# Mutations in an antibody Fv modelled against EJF36_00640

The target was the RNA-binding protein EJF36_00640 from Bacillaceae.

Target sequence: MSYEKVSQASKIIIGTKQTVKALKHGEVAEVLVAKDANQSLTVKVVSVAKEQNIPVTIVDSMKKLGKVSGIEVGAATVAILR

Starting Fv, numbered sequentially along each chain: VH: QVQLQESGPGLVAPSQSLSITCTVSGFSISRLAVNWVRQPPGKGLEWLGMIYRFEGTLYNSALKSRLSISKDNSKSQVFLKMNSLHTDDTARYYCARSRDDGMAYWGQGTTLTVSS VL: DIVLTQSPASLSASVGETVTITCRASGNYGDFLAWYQQKQGKSPQLLVYSASKLADGVPSRFSGSGSGTQYSLKINSLQPEDFGSYYCQHYYDGSITFGGGTKLEIK

In silico complex, binder last:
């Protein structure tokens, strides 16, 4: 699964709003989105990433995504920075 | 044994800046996030923000323009700075760490009074 | 941002009674909902996480339930040490929001 990409990344951004902002500034290499997140939370970040040709990786669990990010609460969206 | 302890100036004048330090032990702040929460006298809890790995931050959107959270991993210290203080910023300030989707570890808090 | 509407704001009850406190979220952001107890002059203490899971050391007379937008904390057979303030808390997209609190007082 792609959770190791987050734990091995040199810099990450957590959260949909911050990820959209970083996408618009050209800072993002990849976006990870949890499939158990409410789709209304994540639809915009997926749309913006696709417009910018940034890979979107779907992972299975908000809880796991939050854990590998070190915040120990669920994360709907994580961006790996360039 | 996880511990967090806040220290701050106690009393600050309006329009000045606040700096509060959270000193932790029992876990690594290089990998795990630390949260800041405040509570005005007689009122509820208000989350201020967190700092996570690689010094990434998230802030309460209502306060973001005045807040800065930073850390020194080697000293196990997290810093909260708030600019342009108002009397409404009078509160007890806590640092806290989440575990398993809840803030399981809290400091004792430190009181800030903003007064002329 | 998530808005959490916690009710009631205050509640009086006697030792031995069963009480329920509710927390309503403005939308369905997952069951990342926690409950905290705060006694006068003390730091908050985690009671429930993930909507229904008891934190370590919390007596079984406490229970959390609910999903989606509606959540409850139930305290069976109130004890003298249960009086204080209670807060729900939800995580959304990296941000954390607390409910307004419920003050539980002895009748």
């Amino acid at each position: 699964m792609s959770y190791e990409k987050v734990s091995q990344a040199s810099k990450i951004i957590i959260g949909t709003k911050q990820t959209v902002k970083a996408l618009k500034h050209g800072e993002v290499a990849e976006v990870l989105v949890a499939k158990d997140a409410n789709q209304s939370l994540t639809v915009k970040v997926v749309s913006v990433a696709k417009e910018q040709n940034i890979p979107v990786t779907i992972v299975d669990s908000m809880k796991k995504l939050g854990k590998v990010s070190g915040i120990e609460v669920g994360a709907a969206t994580v961006a790996i920075l360039r | 044994q996880v511990q967090l302890q806040e220290s701050g100036p106690g009393l600050v004048a309006p329009s000045q800046s606040l700096s509060i330090t959270c000193t932790v032990s029992g876990f690594s702040i290089s990998r795990l996030a630390v949260n800041w929460v405040r509570q005005p006298p007689g009122k509820g809890l208000e989350w201020l923000g967190m700092i996570y790995r690689f010094e990434g931050t998230l802030y309460n959107s209502a306060l973001k323009s005045r807040l800065s959270i930073s850390k020194d991993n080697s000293k196990s210290q997290v810093f909260l700075k708030m600019n342009s203080l108002h009397t409404d910023d009078t509160a007890r300030y806590y640092c806290a760490r989440s575990r398993d989707d809840g803030m399981a570890y809290w400091g004792q808090g430190t009181t800030l009074t903003v007064s002329s | 941002d998530i808005v959490l509407t916690q009710s009631p704001a205050s509640l009086s009850a006697s030792v031995g009674e069963t009480v329920t406190i509710t927390c309503r979220a403005s939308g369905n952001y997952g069951d990342f909902l926690a409950w905290y107890q705060q006694k006068q002059g003390k730091s908050p203490q985690l009671l429930v996480y993930s909507a229904s899971k008891l934190a370590d050391g919390v007596p079984s007379r406490f229970s959390g339930s609910g999903s989606g937008t509606q959540y409850s904390l139930k305290i069976n057979s109130l004890q003298p040490e249960d009086f204080g303030s209670y807060y729900c808390q939800h995580y959304y997209d990296g941000s954390i929001t607390f409910g307004g609190g419920t003050k539980l007082e002895i009748k």

All structures and binding effects described here were computed, and none was measured.

## CDR-H2 and the VL aromatic residues

The first mutant changed VH arginine 31 to isoleucine and VH tyrosine 52 to isoleucine, and was predicted to bind worse than the starting design. VH Tyr52 had rested against target Ile12, Ile14 and Ile71 and hydrogen-bonded to the Ile14 backbone, whereas isoleucine reached only Ile14. Neighbouring VH Arg53 also lost contacts with target Ser7, Ile12 and Ser69. Position 31 was marginal with either residue, although the mutations were not tested separately. The starting design remained the baseline.

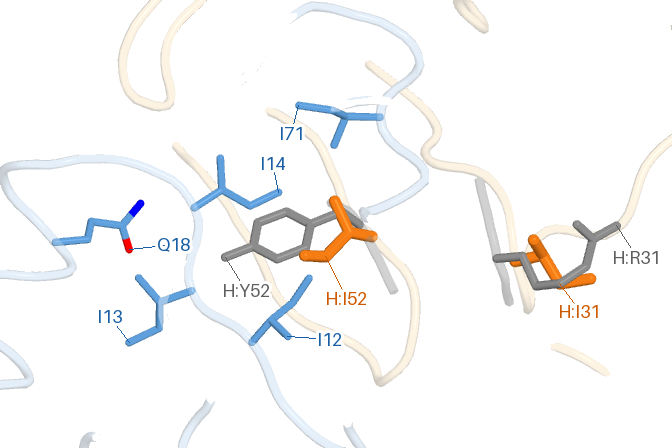
VH tyrosine 52 to isoleucine and arginine 31 to isoleucine near target Ile12, Ile14 and Ile71, with old side chains gray, new ones orange and target residues blue. Here and below, any dashes link polar atoms that lie close in one sampled model; the text goes by what most predictions agree on, which may be fewer bonds.

Changing VL phenylalanine 32 to isoleucine and VL tyrosine 92 to phenylalanine left predicted affinity about the same. VL Ile32 kept the contact with target Gly74 but lost Met62. VL Phe92 lay against target Leu41 as tyrosine had, suggesting that the hydroxyl mattered little there. Neither mutation was kept.

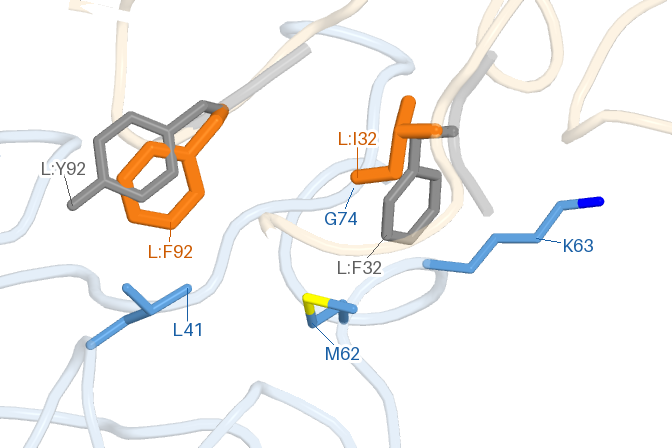
VL phenylalanine 32 to isoleucine and tyrosine 92 to phenylalanine, with target Leu41, Met62 and Gly74.

## CDR-H3 and the target loop around Glu72

VH phenylalanine 54 to aspartate, together with VH aspartate 101 to glutamate, gave a predicted gain. VH Phe54 had covered target Ala9, Ser10 and Lys11; aspartate touched only Lys11, whose positive charge may suit an acidic neighbour. The longer VH Glu101 preserved the hydrogen bonds to the backbone of target Glu72 and Gly74 and also reached Lys63 and Val73. Either mutation could have been responsible, and both entered the baseline.

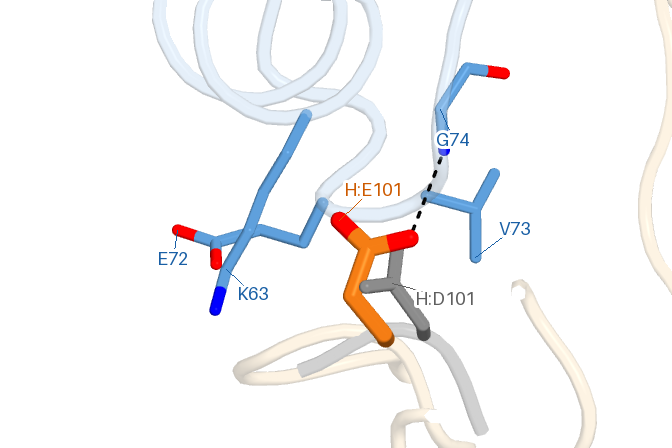
VH aspartate 101 to glutamate, with target Lys63, Glu72, Val73 and Gly74.

The next mutant returned VH glutamate 101 to aspartate and changed VL isoleucine 96 to phenylalanine, and it was expected to be a stronger binder. VH Asp101 retained the bonds to target Glu72 and Gly74 but gave up Lys63 and Val73, and VH Asp100 lost a salt bridge to target Lys67. Meanwhile VL Phe96 met target Val73, where isoleucine had made no lasting contact. This hydrophobic contact plausibly helped, though its effect was not isolated. The mutant became the baseline.

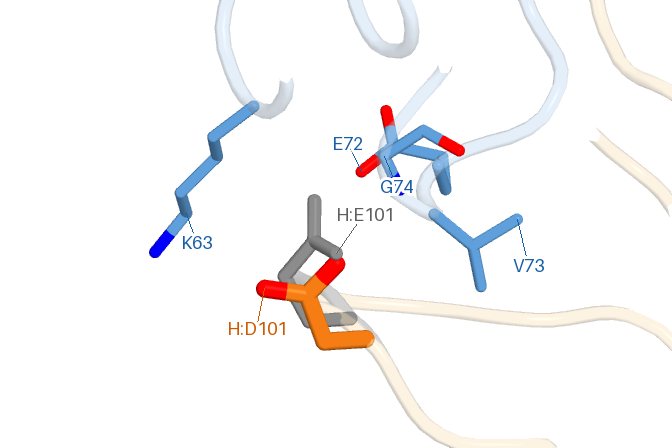
VH glutamate 101 to aspartate, with target Lys63 and Glu72 to Gly74.

With VH aspartate 100 to valine and VH aspartate 101 to glutamate, predicted affinity was far lower. Valine removed a negative charge from beside target Glu72 but hardly engaged that residue, and VH Ser98 lost its own contact with it. VH Glu101 formed a salt bridge to target Lys63 while losing the bond to the Gly74 backbone. The seemingly better charge pairing apparently did not compensate for a poorer loop fit, and both mutations were dropped.

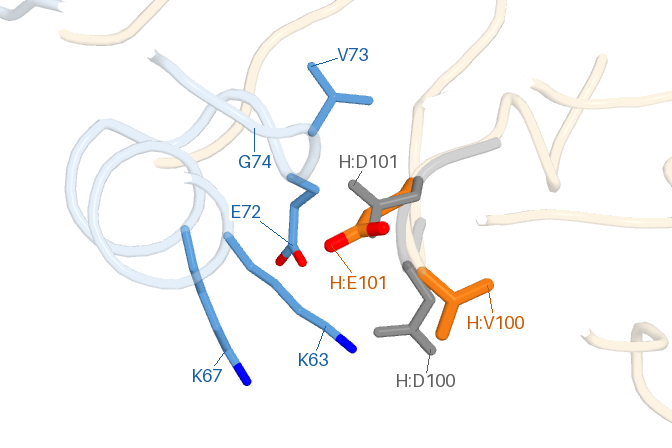
VH aspartate 100 to valine and aspartate 101 to glutamate, with target Lys63, Lys67, Glu72 and Gly74.

A large predicted loss followed from VH tyrosine 52 to glutamate combined with VH aspartate 101 to glutamate. The mutant could not be placed reliably on the target, so its contacts were unknown. Burying a carboxylate among target Ile12, Ile14 and Ile71, where the tyrosine ring had been, would probably be costly, but the mutation at 101 may also have contributed. The baseline stood.

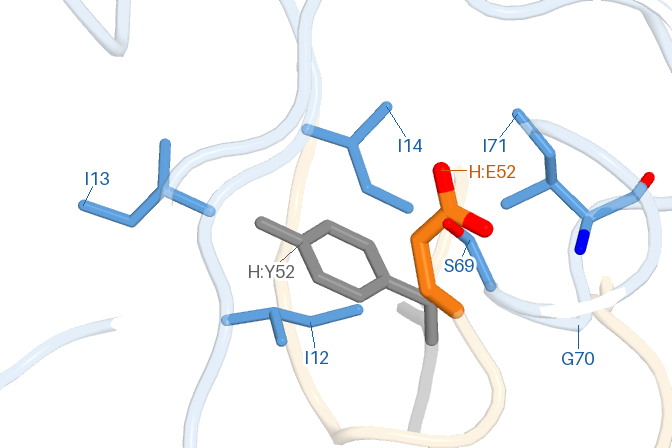
VH tyrosine 52 to glutamate, laid onto the baseline pose, with target Ile12, Ile14 and Ile71.

## CDR-H1, CDR-H2 and the VL loops

The mutant carrying VH leucine 32 to proline and VL phenylalanine 32 to valine was predicted to bind far worse. VH Leu32 had sat against target Gly70, which proline only grazed, and VL Val32 touched target Val73 in place of Met62. VH Asp54 and Ser98 also lost their contacts with target Lys11 and Glu72, respectively. Since isoleucine at VL 32 had been tolerated earlier, a distortion of CDR-H1 by proline was a reasonable but unproven explanation. The mutant was discarded.

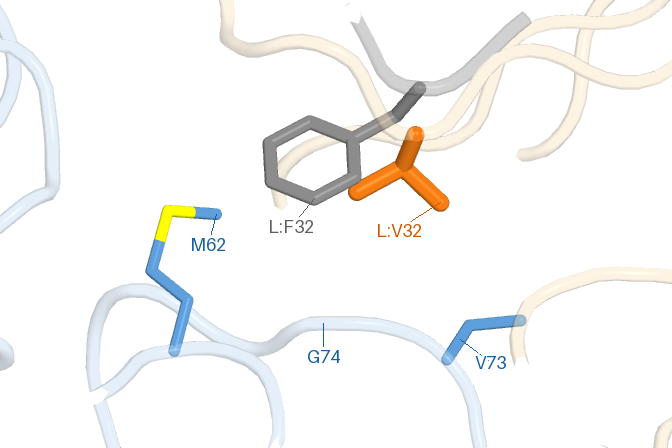
VL phenylalanine 32 to valine, with target Met62, Val73 and Gly74.

VH tyrosine 52 to isoleucine, VH leucine 58 to tyrosine and VL glycine 30 to asparagine together raised predicted affinity. VH Ile52 contacted target Ile12 and Ile14 but gave up Ile71 and the hydrogen bond to the Ile14 backbone. VH Tyr58 now supplied a bond to that backbone while keeping leucine's contacts with Ile14 and Gln18. VL Asn30 bonded to the target Asn38 backbone and touched Met62, where glycine had made no stable contact. Isoleucine at VH 52 had also appeared in the first mutant, and the replacement bond from VH Tyr58 may explain why it fared differently here. All three mutations joined the baseline.

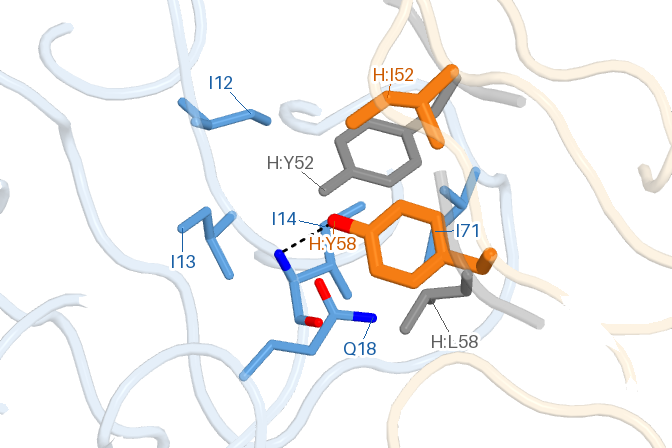
VH tyrosine 52 to isoleucine and leucine 58 to tyrosine, with target Ile12, Ile14, Gln18 and Ile71.

Mutating VL asparagine 30 to methionine and VL aspartate 93 to tyrosine produced what was expected to be a much weaker binder. No dependable binding arrangement emerged. In the baseline, VL Asp93 had nestled against target Gly15 and Thr16 and bonded to the backbone of Thr16 and Lys17, while VL Asn30 bonded to that of Asn38. The bulkier replacements were probably ill suited to these close polar contacts, and neither was retained.

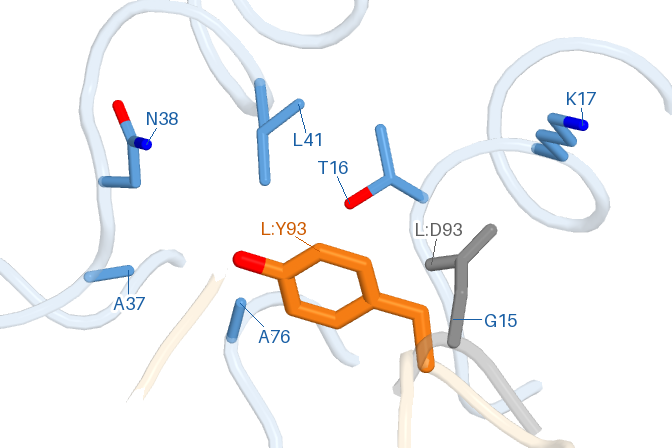
VL aspartate 93 to tyrosine, with target Gly15, Thr16, Lys17 and Asn38.

VL asparagine 28 to threonine with VL tyrosine 29 to serine made little difference to predicted binding. The hydrogen bond from the VL Asn28 backbone to target Asn38 disappeared, as did the packing of VL Tyr29 against target Leu41, and the new residues merely brushed both. These contacts therefore appeared dispensable. The baseline was unchanged.

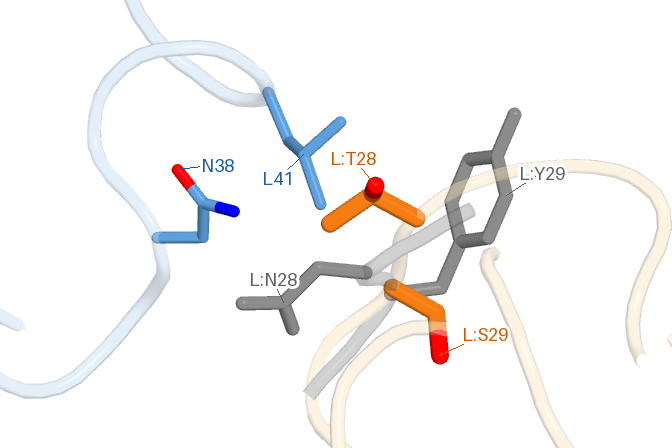
VL asparagine 28 to threonine and tyrosine 29 to serine, with target Asn38 and Leu41.

Predicted affinity fell sharply with VH isoleucine 52 to methionine and VL tyrosine 92 to threonine. VH Met52 kept target Ile14 and reached Ile71, but both it and VH Arg53 lost contact with Ile12. VL Thr92 scarcely reached target Leu41, which either aromatic residue at that position had covered. Thinner hydrophobic packing at one or both sites may have caused the loss, and the mutant was set aside.

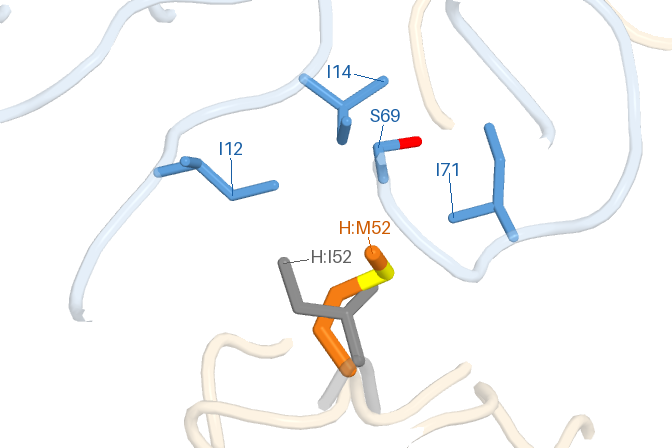
VH isoleucine 52 to methionine, with target Ile12, Ile14 and Ile71.

A mutant combining VH alanine 33 to valine, VH aspartate 54 to asparagine and VH aspartate 101 to glutamate was predicted to bind much worse. VH Val33 still touched target Ile71 but lost the main-chain hydrogen bond to Gly70, and adjacent VH Leu32 lost Gly70 and Glu72, as though the branched side chain had pushed the loop away. VH Asn54 lost target Lys11 and the bond to the Ile12 backbone. VH Glu101 reached target Lys63 but again lacked the Gly74 bond. The loss could not be assigned to one mutation, and none was kept.

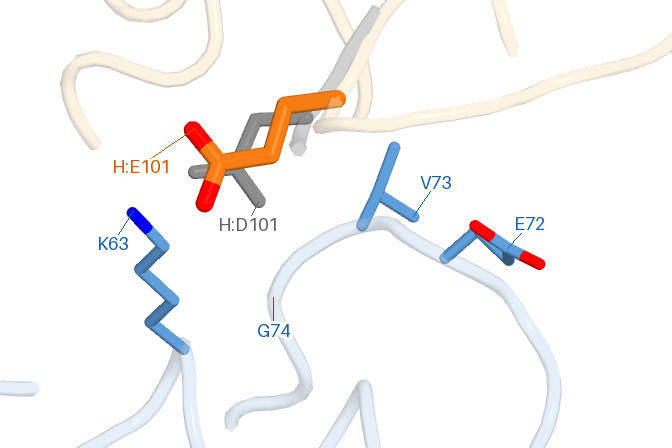
VH aspartate 101 to glutamate, with target Lys63, Glu72, Val73 and Gly74.

VH aspartate 54 to glycine and VL asparagine 30 to aspartate left predicted binding essentially unchanged. VL Asp30 reproduced the asparagine's contacts with target Asn38 and Met62. VH Gly54 gave up the Lys11 packing and the Ile12 backbone bond, while VH Asp101 gained a salt bridge to target Lys63. The contacts at VH 54 thus seemed nonessential, unless that gain masked their loss. The baseline was retained.

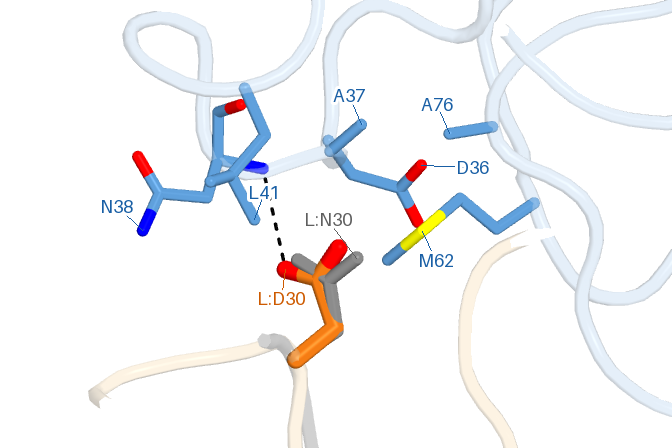
VL asparagine 30 to aspartate, with target Asn38, Leu41 and Met62.

## CDR-L1, CDR-L3 and CDR-H3

Predicted affinity stayed about level after VL asparagine 28 to lysine, VL phenylalanine 32 to tyrosine and VL tyrosine 91 to tryptophan. VL Lys28 lost the bond to target Asn38, and VL Tyr32 matched phenylalanine's contacts. VL Trp91 kept target Ile71 and Val73, adding Ile14 and a bond to the Gly74 backbone. However, VH Met50 lost Ile71 and VH Ile52 lost Ile14, so the larger ring may simply have taken over from its neighbours. The mutations were not adopted.

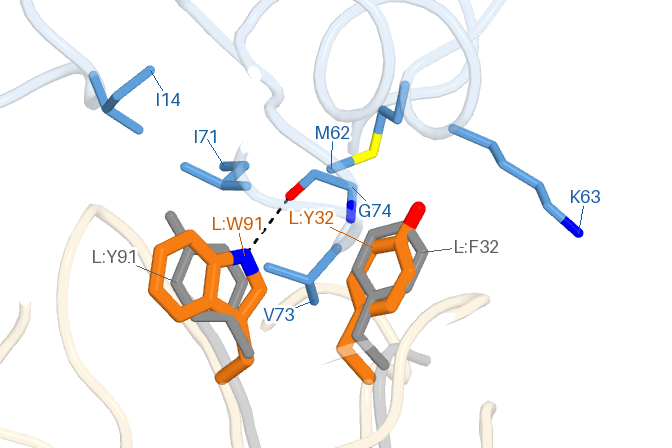
VL tyrosine 91 to tryptophan and phenylalanine 32 to tyrosine, with target Ile14, Met62, Ile71, Val73 and Gly74.

VH aspartate 100 to tryptophan with VL tyrosine 29 to valine brought a large predicted loss. VH Trp100 only skimmed target Glu72 and Val73, and VH Ser98 lost Glu72, although VH Arg97 gained a salt bridge to it. VL Val29 left target Leu41, and VL Asn28 and Asn30 lost their bonds to Asn38. The result echoed the earlier valine at VH 100, but disturbance of CDR-L1 could also explain it. The baseline stood.

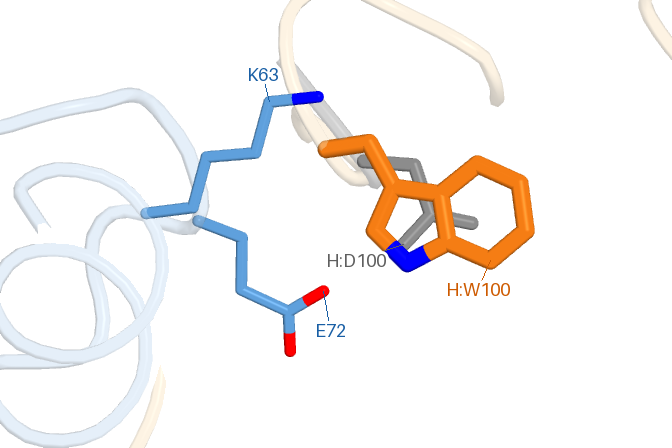
VH aspartate 100 to tryptophan, with target Lys63 and Glu72.

The mutant with VH aspartate 100 to glutamate and VL asparagine 28 to lysine was expected to bind about as well as the baseline. VH Glu100 had only slight contact with target Glu72, and VL Lys28 again lacked the Asn38 bond. Tolerance of glutamate suggested that VH 100 suited an acidic residue despite the nearby like charge, for reasons the contacts did not reveal. Neither mutation was carried forward.

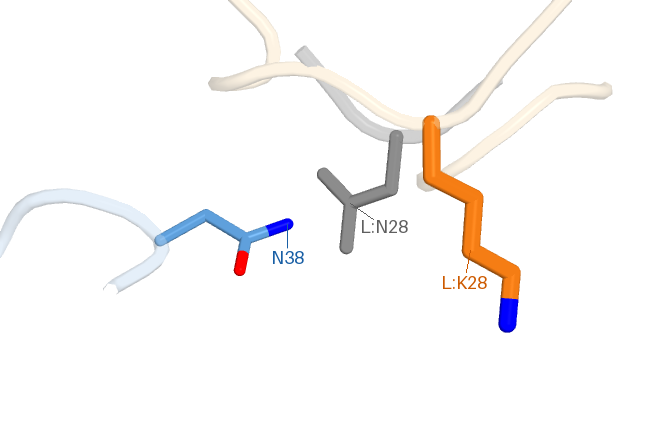
VL asparagine 28 to lysine, with target Asn38.

VL phenylalanine 32 to tyrosine and VL tyrosine 91 to arginine yielded a mutant predicted to bind far worse. VL Tyr32 lost target Val73 and bonded to the Lys63 backbone. VL Arg91 kept Val73 and bonded to the Gly74 backbone, but lost Ile71. Because VL Tyr32 had been tolerated alongside Trp91, the likelier cause was a positive charge replacing a ring in this hydrophobic site. The mutant was not kept.

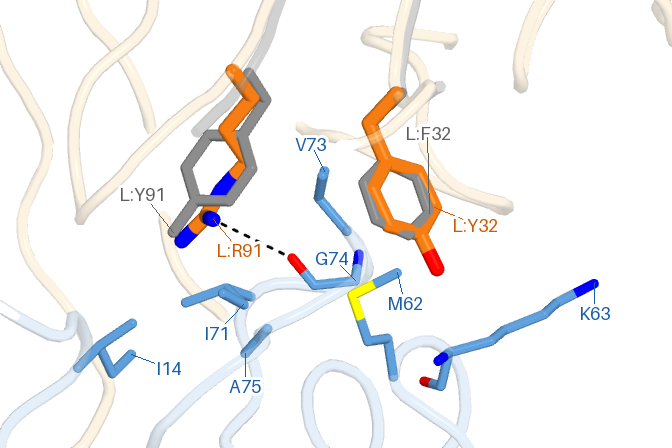
VL tyrosine 91 to arginine and phenylalanine 32 to tyrosine, with target Met62, Lys63, Ile71, Val73 and Gly74.

## The interface as a whole

The best design carried VH Ile52, Asp54 and Tyr58 and VL Asn30 and Phe96, with VH Asp101 restored. It was predicted to bind far better than the starting Fv, with a confidently modelled interface.

Final sequence: VH: QVQLQESGPGLVAPSQSLSITCTVSGFSISRLAVNWVRQPPGKGLEWLGMIIRDEGTYYNSALKSRLSISKDNSKSQVFLKMNSLHTDDTARYYCARSRDDGMAYWGQGTTLTVSS VL: DIVLTQSPASLSASVGETVTITCRASGNYNDFLAWYQQKQGKSPQLLVYSASKLADGVPSRFSGSGSGTQYSLKINSLQPEDFGSYYCQHYYDGSFTFGGGTKLEIK

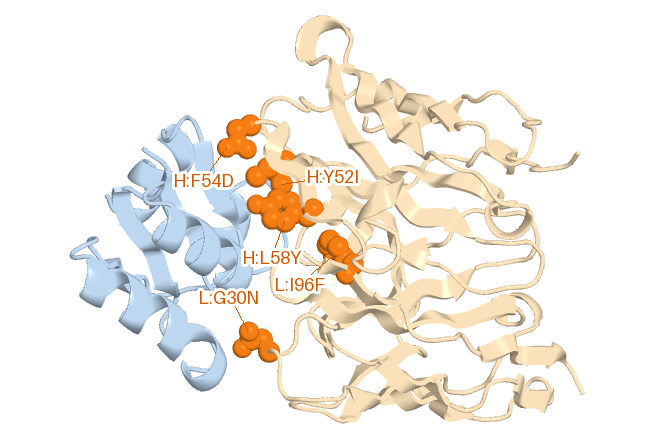
The final complex, with the target pale blue, the binder pale orange and side chains that differ from the start as orange spheres.

The predictions favored hydrophobic cover for target Ile12, Ile14, Ile71 and Val73, provided by VH Met50, Ile52 and Tyr58 and by aromatic rings at VL 91 and 96. A ring at VL 92 suited target Leu41. They also favored hydrogen bonds to exposed target backbone: small VH Ala33 at Gly70, VH Asp101 at Glu72 and Gly74, VH Arg53 near Ala9 and Val68, VH Tyr58 at Ile14, VL Asp93 at Thr16 and Lys17, and asparagine or aspartate at VL 30 for Asn38. VL 28 and VH 54 appeared more permissive.

Because mutations came in groups, the warnings were inferences. The predictions disfavored charges at VH 52 or VL 91, hydrophobic residues at VH 100, proline at VH 32, and extra bulk at VH 33 or VL 93. Aspartate was a safer choice than glutamate at VH 101, where reaching target Lys63 could come at the expense of the bond to the Gly74 backbone.